The target was a Cupin 2 domain-containing protein from Marinobacterium.

Target sequence: MTQVNNLLTNLPDASTAEVFEALAGAKGVEIERIVSHGQSSPEIGWCEQDRNEWVMVLRGAARIDFDATEDAGLGKSAELREGDSLNIPAGCRHRVGWTTPDFPTVWLAVHYPADQDPFGEAS

Starting nanobody, numbered sequentially like the target: QVQLVESGGGLVQAGASLRLSCAASGSIDDNRIYSIGWYRQAPGKQRELVAAIKVAFRSINYADSVKGRFTISRDRAKNMVYLQMNSLKPEDTAVYYCNFRLRSLLYYEDSWGQGTQVTVSS

Backbone model:
Amino acid sequence: MTQVNNLLTNLPDASTAEVFEALAGAKGVEIERIVSHGQSSPEIGWCEQDRNEWVMVLRGAARIDFDATEDAGLGKSAELREGDSLNIPAGCRHRVGWTTPDFPTVWLAVHYPADQDPFGEAS
Amino acid sequence: QVQLVESGGGLVQAGASLRLSCAASGSIDDNRIYSIGWYRQAPGKQRELVAAIKVAFRSINYADSVKGRFTISRDRAKNMVYLQMNSLKPEDTAVYYCNFRLRSLLYYEDSWGQGTQVTVSS
């Protein structure tokens, strides 16, 4: 099924919880739209994943915090506005520190393989 | 919060079949489910993936060691997840855990059951 989709129109209501929509995926690559409205990561602890995650803010505003004890070259935090993107490497400890409560934040997220597949060799 | 209870384990001989069940309860928003699966852990080993339904992406993954022998399925109406295990081998002996992986902004949250023992004698 091939058709033009606009990720910014007819947004779902994310006022009580983030809304996820799978857009495409193949061979360890997964592409999603995420809509948030003021949600953030839990106050305590850090998140990390086995895959790289490239994210872009299509609308809205957010801050991503990084564990400063990880010398990943990403600094302490990144503020993202419309059009900003960031690659979060596999194993990078991070959290969503803030998303604006004033209006929806629309994310485009791409998960893709680290140099090593967590299920073994090349996949 | 999702609560998970496994059942169906037991002691069987090599070559036999077992069907594991996982009852899920609590508030489940299917939009948040990334995957539903079975993991196993043998004594002294790390917990390993056995089979998973990637609900978000409508695909199913199996560990190589169980392909062709095990089948994962879901009955959404009953909130049940099953693992049909055929042609069991002694190396399948482990505690089997049901898992729901929920997605949140930029990370995943795992819910686990208490596990059910499967013992396969030669």

All structures and binding outcomes below came from computation, and none was measured.

The first design, A56G with L102E, was compared with the starting nanobody, and its predicted binding was judged equivalent. Binder position 56 in CDR2 only grazed target Ala22 as either residue, and position 102 in CDR3 made no lasting contact. Binder Tyr108 lost its hydrogen bond to target Arg51. The starting nanobody remained the incumbent.

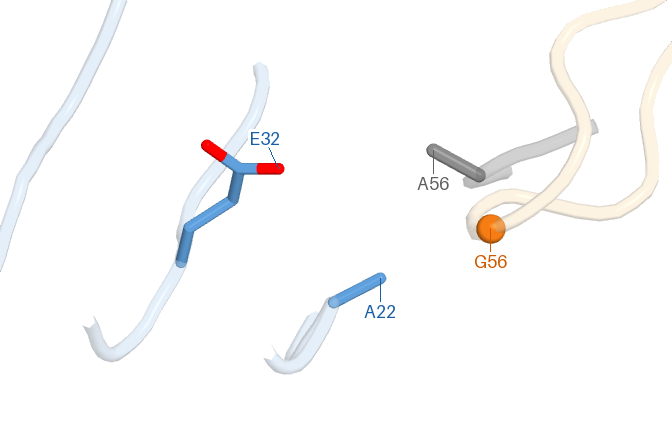
A56G near target Ala22 and Glu32, with the old side chain gray, the new one orange and target residues blue. Only one of the repeated predictions is pictured each time, with dashes for its possible hydrogen bonds; the description keeps to bonds found in a majority of the models.

Y34F with L105I gave a large loss in predicted affinity. In the incumbent, CDR1 Tyr34 hydrogen-bonded to target Glu30, while CDR3 Leu105 lay against target Glu18, Ile34, Val96 and Trp107. Phenylalanine lacks the hydroxyl and isoleucine branches closer to the backbone, but the variant could not be placed reliably, and either edit could have been responsible.

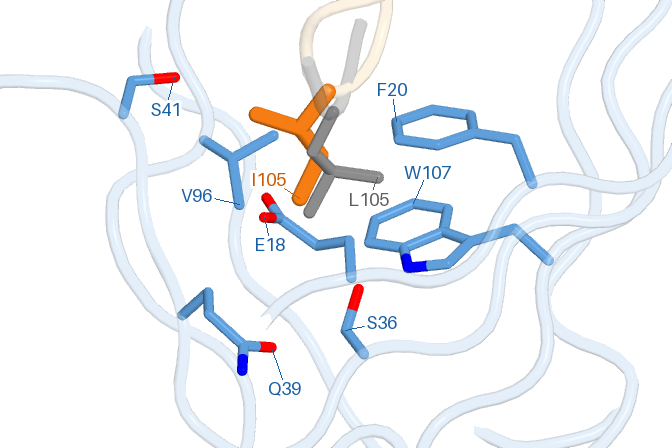
L105I with target Glu18, Val96 and Trp107.

R103K, L105M and Y107S, all in CDR3, were predicted to preserve affinity. Lys103 kept the arginine's salt bridge to target Glu32 and its contact with Phe20. Met105 retained target Glu18 and Val96 but exchanged Ile34 and Trp107 for Gln39 and Ser40. Ser107 touched only target Cys47, whereas tyrosine had also reached Ser41 and Pro42. Conserved charge and a flexible hydrophobic chain apparently sufficed, but the edits were not carried forward.

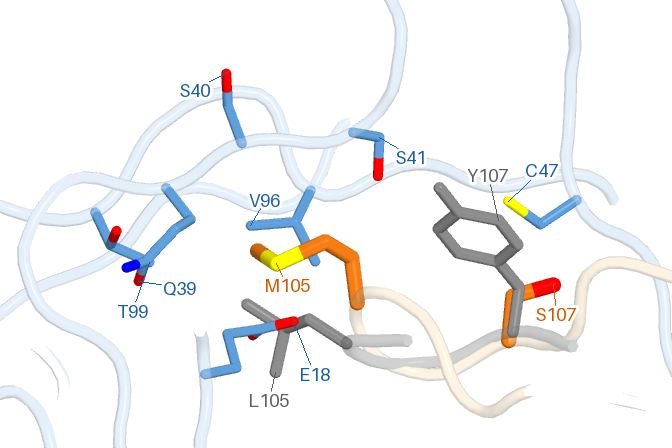
L105M and Y107S with target Glu18, Gln39, Ser40, Cys47 and Val96.

In the model, L105E with L106D left the binder far worse at binding, with no dependable pose. Binder Leu106 had rested on target Ile64, Val96 and Trp107, its backbone hydrogen-bonded to Gln49 and His94. Replacing both leucines probably forced carboxylates into a greasy site, where shedding their water would be costly.

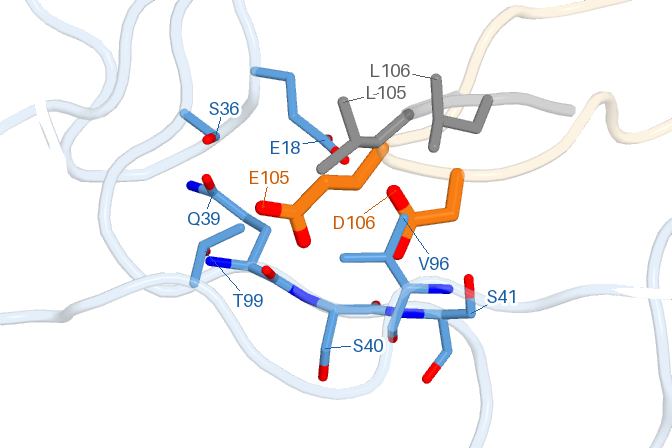
L105E and L106D laid onto the incumbent's pose, near target Glu18, Ser36 and Val96.

N31S with L105F made for a worse predicted binder. CDR1 Asn31 had hydrogen-bonded to the backbone of target Phe20, and the shorter serine made no stable contact. Phe105 kept the leucine's partners and added target Ser36 and Thr99. The lost bond was a plausible cause, although a poor fit of the larger ring could not be excluded.

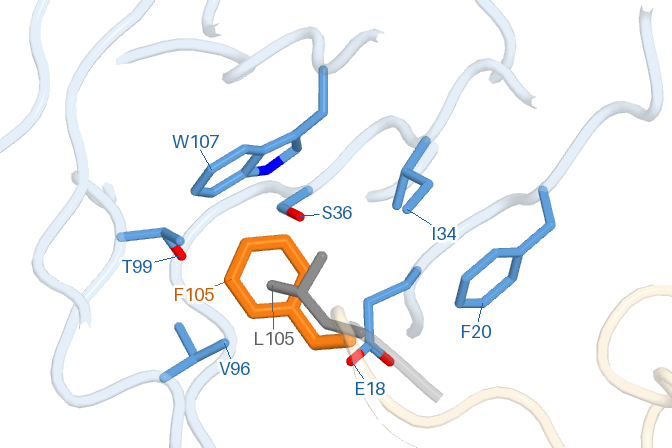
L105F with target Glu18, Ile34, Val96 and Trp107.

S104Y with Y107S was set against the incumbent, and its predicted binding was judged better. Binder Ser104 had only brushed target Glu18 and Phe20, whereas Tyr104 hydrogen-bonded to the Ser40 backbone and lay against Ser41 and Pro42. It thus covered loop surface vacated by the smaller Ser107, which may explain why the pair worked. Binder Leu105 shifted from target Ile34 and Trp107 toward Gln39 and Ser40. This design became the incumbent.

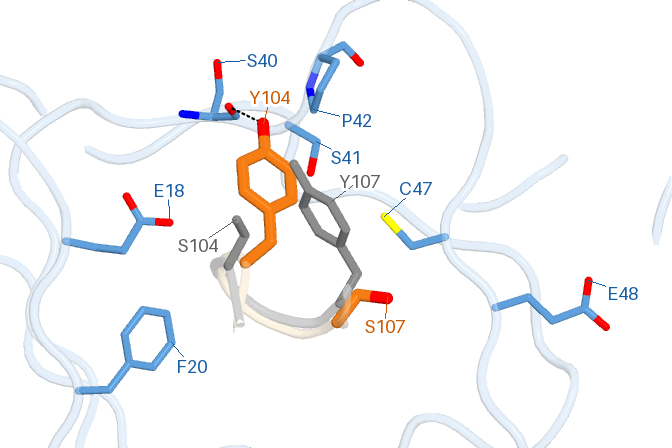
S104Y and Y107S with target Ser40, Ser41, Pro42 and Cys47.

R32P, Y34L and L105W brought a steep loss in predicted affinity, and no credible complex emerged. The edits removed the salt bridge from CDR1 Arg32 to target Glu18 and the hydrogen bonds from binder Tyr34 to target Glu30 and Arg51. Tryptophan may also have crowded the site at 105, but the effects could not be separated.

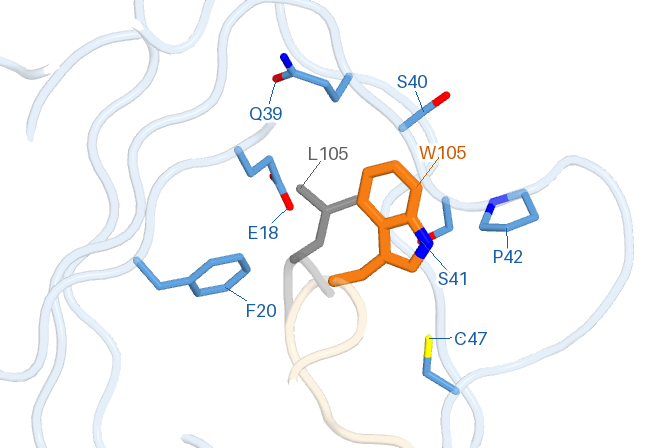
L105W with target Glu18, Gln39, Ser40 and Ser41.

K54S with L106P was predicted to reduce affinity sharply, and the binder's placement became uncertain. CDR2 Lys54 had formed a salt bridge with target Glu30, which serine cannot replace. Proline lacks an amide hydrogen and constrains the backbone, so it may have disturbed both the hydrogen bonds and the hydrophobic fit of binder Leu106.

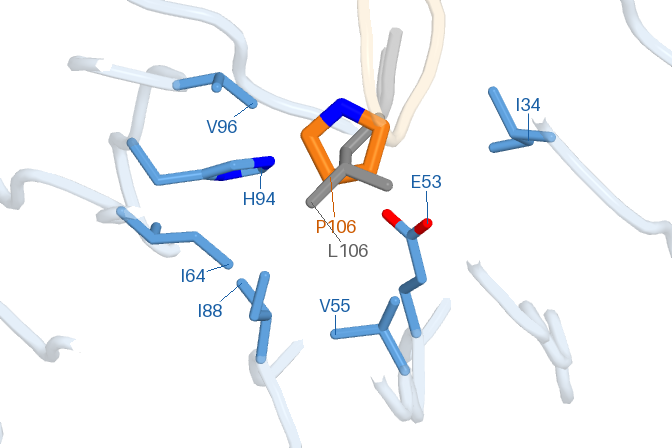
L106P with target Val55, Ile64, His94 and Val96.

A56E with R103V appeared to leave the binder much worse in the model, again without a trustworthy pose. Val103 could not reproduce the salt bridge to target Glu32, and Glu56 put a negative charge at a position bordering that same residue. An attraction had plausibly given way to a repulsion.

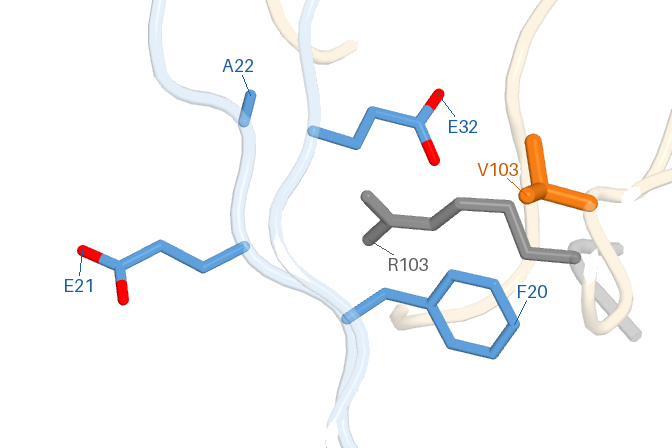
R103V with target Phe20 and Glu32.

Y34T, Y104W and Y108F made for a weaker predicted binder. Thr34 lost the tyrosine's hold on target Glu30 and Arg51. Trp104 kept target Pro42 but lost Ser41 and the bond to Ser40, and Phe108 touched target Gln49 and His111 without bonding to Arg51. Binder Leu106 also lost its bond to target Gln49. A new salt bridge from binder Arg101 to target Asp50 apparently did not offset these losses.

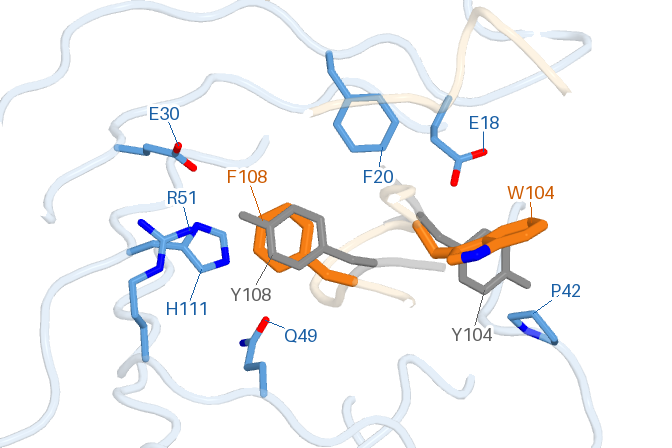
Y104W and Y108F with target Pro42, Gln49, Arg51 and His111.

S59E with S107Y was compared with the incumbent, and its predicted binding was judged stronger. CDR2 position 59 had no persistent contact before or after. The restored Tyr107 added target Pro42 to Cys47, while binder Tyr104 gave up Pro42. Binder Leu105 regained target Ile34 and Trp107, and binder Tyr108 gained Gln49. Better seating of CDR3 may have contributed, though neither edit was tested alone. Both were carried into the new incumbent.

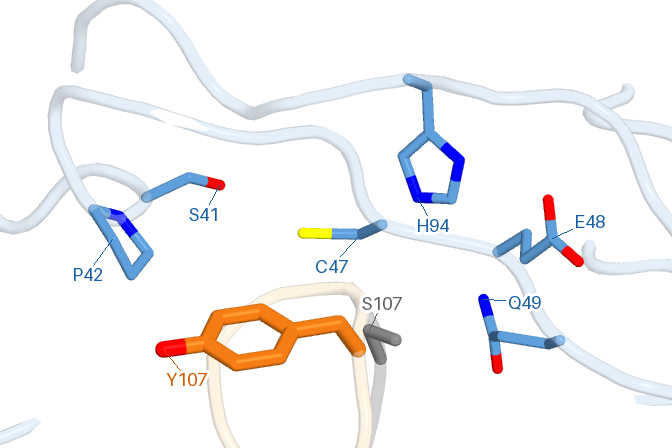
S107Y with target Ser41, Pro42 and Cys47.

D29S, Y107R and E109A yielded a gain in predicted affinity. Arg107 touched target Pro42 and Cys47 as tyrosine had, and neither CDR1 position 29 nor CDR3 position 109 engaged the target. Binder Asn31 traded a bond to the target Glu18 backbone for contact with Phe20. These contacts did not explain the gain, but removing two acids and adding an arginine may have suited the glutamate-rich site. This design became the incumbent.

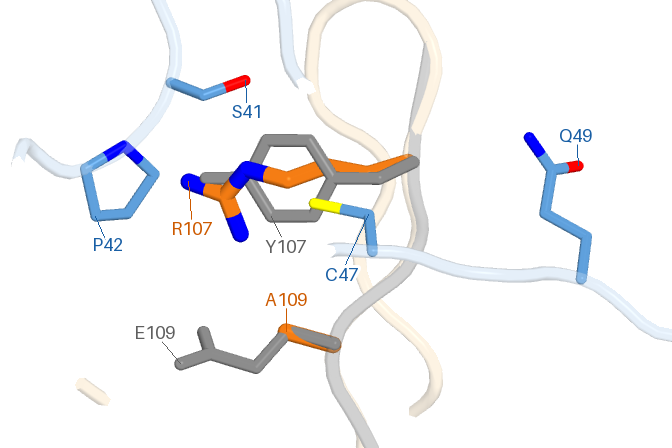
Y107R and E109A with target Pro42, Cys47 and Gln49.

L105E with R107H was predicted to reduce affinity greatly. Glu105 kept the backbone bond to target Glu18 and added a hydrogen bond to Ser36, but it lost Ile34 and Trp107 and placed its charge beside that of Glu18. His107 exchanged target Pro42 for a hydrogen bond to Ser41. The new bonds probably could not compensate for repulsion and lost hydrophobic contact.

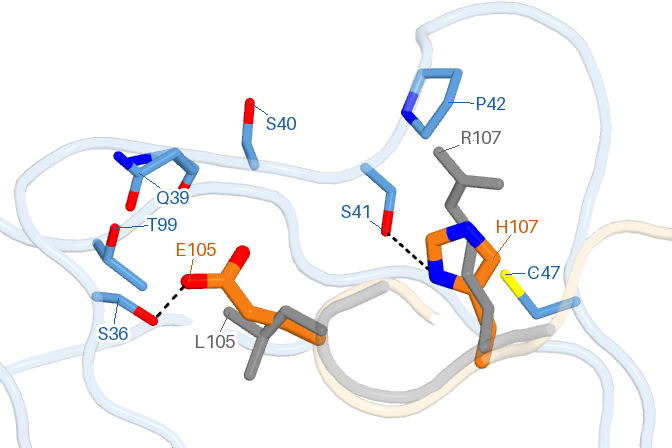
L105E and R107H with target Ser36, Gln39, Ser41 and Cys47.

In the model, F57R with L106Q left the binder far poorer at binding, with no reliable placement. CDR2 Phe57 had covered target Ala22, Ala24, Glu30, Ile31 and Glu32, and binder Leu106 had nestled among target Val55, Ile64, Val96 and Trp107. Polar side chains were probably ill suited to one or both sites.

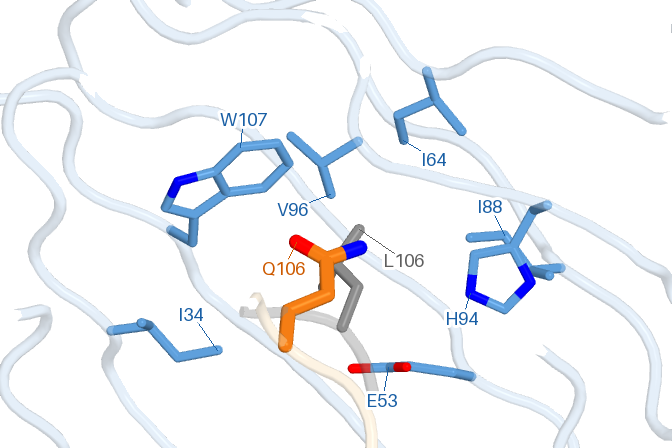
L106Q laid onto the incumbent's pose, among target Ile64, His94, Val96 and Trp107.

N31T, A56V and F57W made for a much worse predicted binder. Thr31 lost the asparagine's contact with target Val19 and its bond to the Phe20 backbone. Val56 only skimmed target Ala22, Trp57 kept all the phenylalanine's partners, and binder Leu106 lost target Val55. The missing bond was the clearest change, although added bulk in CDR2 may also have mattered.

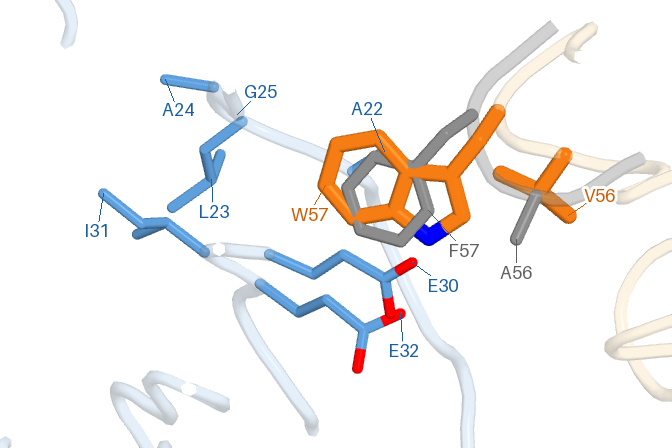
A56V and F57W with target Ala22, Ala24, Glu30, Ile31 and Glu32.

N31S with R58G was weighed against the incumbent, and its predicted binding was judged far worse. Ser31 made only glancing contact with target Phe20. CDR2 position 58 had no firm contact as either residue, yet binder Tyr34, Lys54 and Phe57 lost their hydrogen bond, salt bridge and packing, respectively, with target Glu30. Glycine may have loosened the loop, compounding the change at 31.

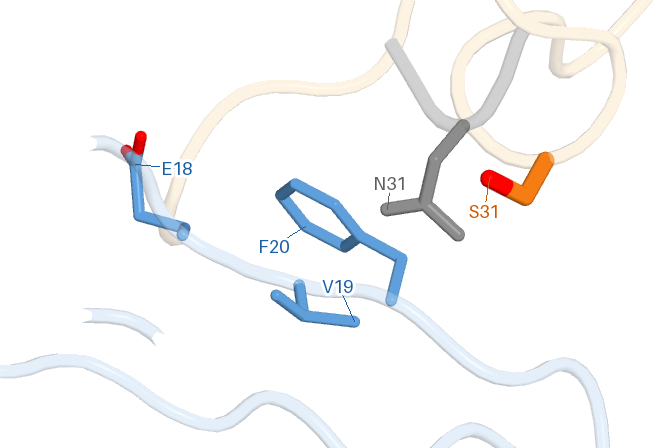
N31S with target Glu18, Val19 and Phe20.

F57L, R103S and Y108W produced a large loss in predicted affinity, and no convincing pose was found. The edits removed the aromatic ring over target Ala22 and Ala24, the charge paired with Glu32, and the tyrosine that bonded to Arg51. Their individual shares remained unknown.

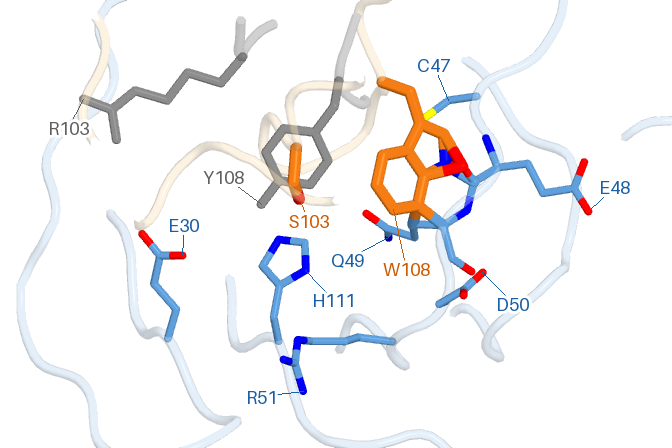
R103S and Y108W with target Glu30, Gln49, Arg51 and His111.

The best design overall carried D29S, S59E, S104Y, Y107R and E109A. It was predicted to bind far better than the starting nanobody, with a confidently modelled interface, although binder Glu59 lay near the like-charged target Glu30 and Tyr104 no longer showed a steady contact.

Final sequence: QVQLVESGGGLVQAGASLRLSCAASGSISDNRIYSIGWYRQAPGKQRELVAAIKVAFREINYADSVKGRFTISRDRAKNMVYLQMNSLKPEDTAVYYCNFRLRYLLRYADSWGQGTQVTVSS

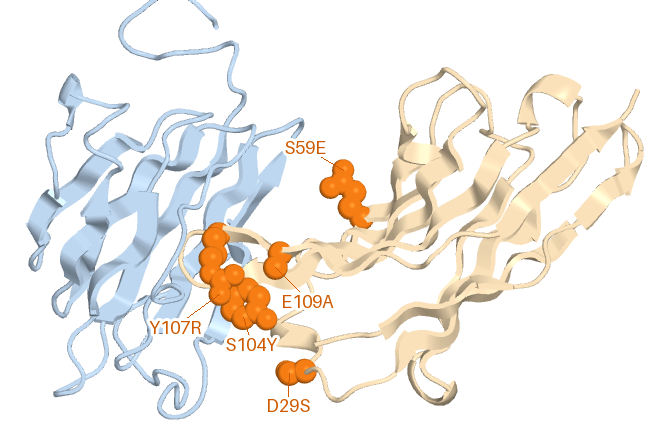
The final complex, with the target pale blue, the binder pale orange and side chains differing from the start as orange spheres.

With the caveat that edits were always tested in groups, the predictions favored a hydrophobic CDR3 tip: leucine at binder position 106 against target Val55, Ile64, Val96 and Trp107, and leucine or possibly methionine at 105. They also favored Phe57 over target Ala22 and Ala24, and Asn31 bonded to the target Phe20 backbone. Target Glu18, Glu30 and Glu32 were best met by positive side chains at binder positions 32, 54 and 103, respectively, with Tyr34 hydrogen-bonding to target Glu30 and Arg51 and Tyr108 to Arg51. Binder position 107 was permissive, and tyrosine at 104 and fewer peripheral acids at 29 and 109 accompanied gains. The predictions argued against acids at 105, polar residues or proline at 106, shorter side chains at 31, loss of the charge at 103, and replacement of Tyr34 or Phe57.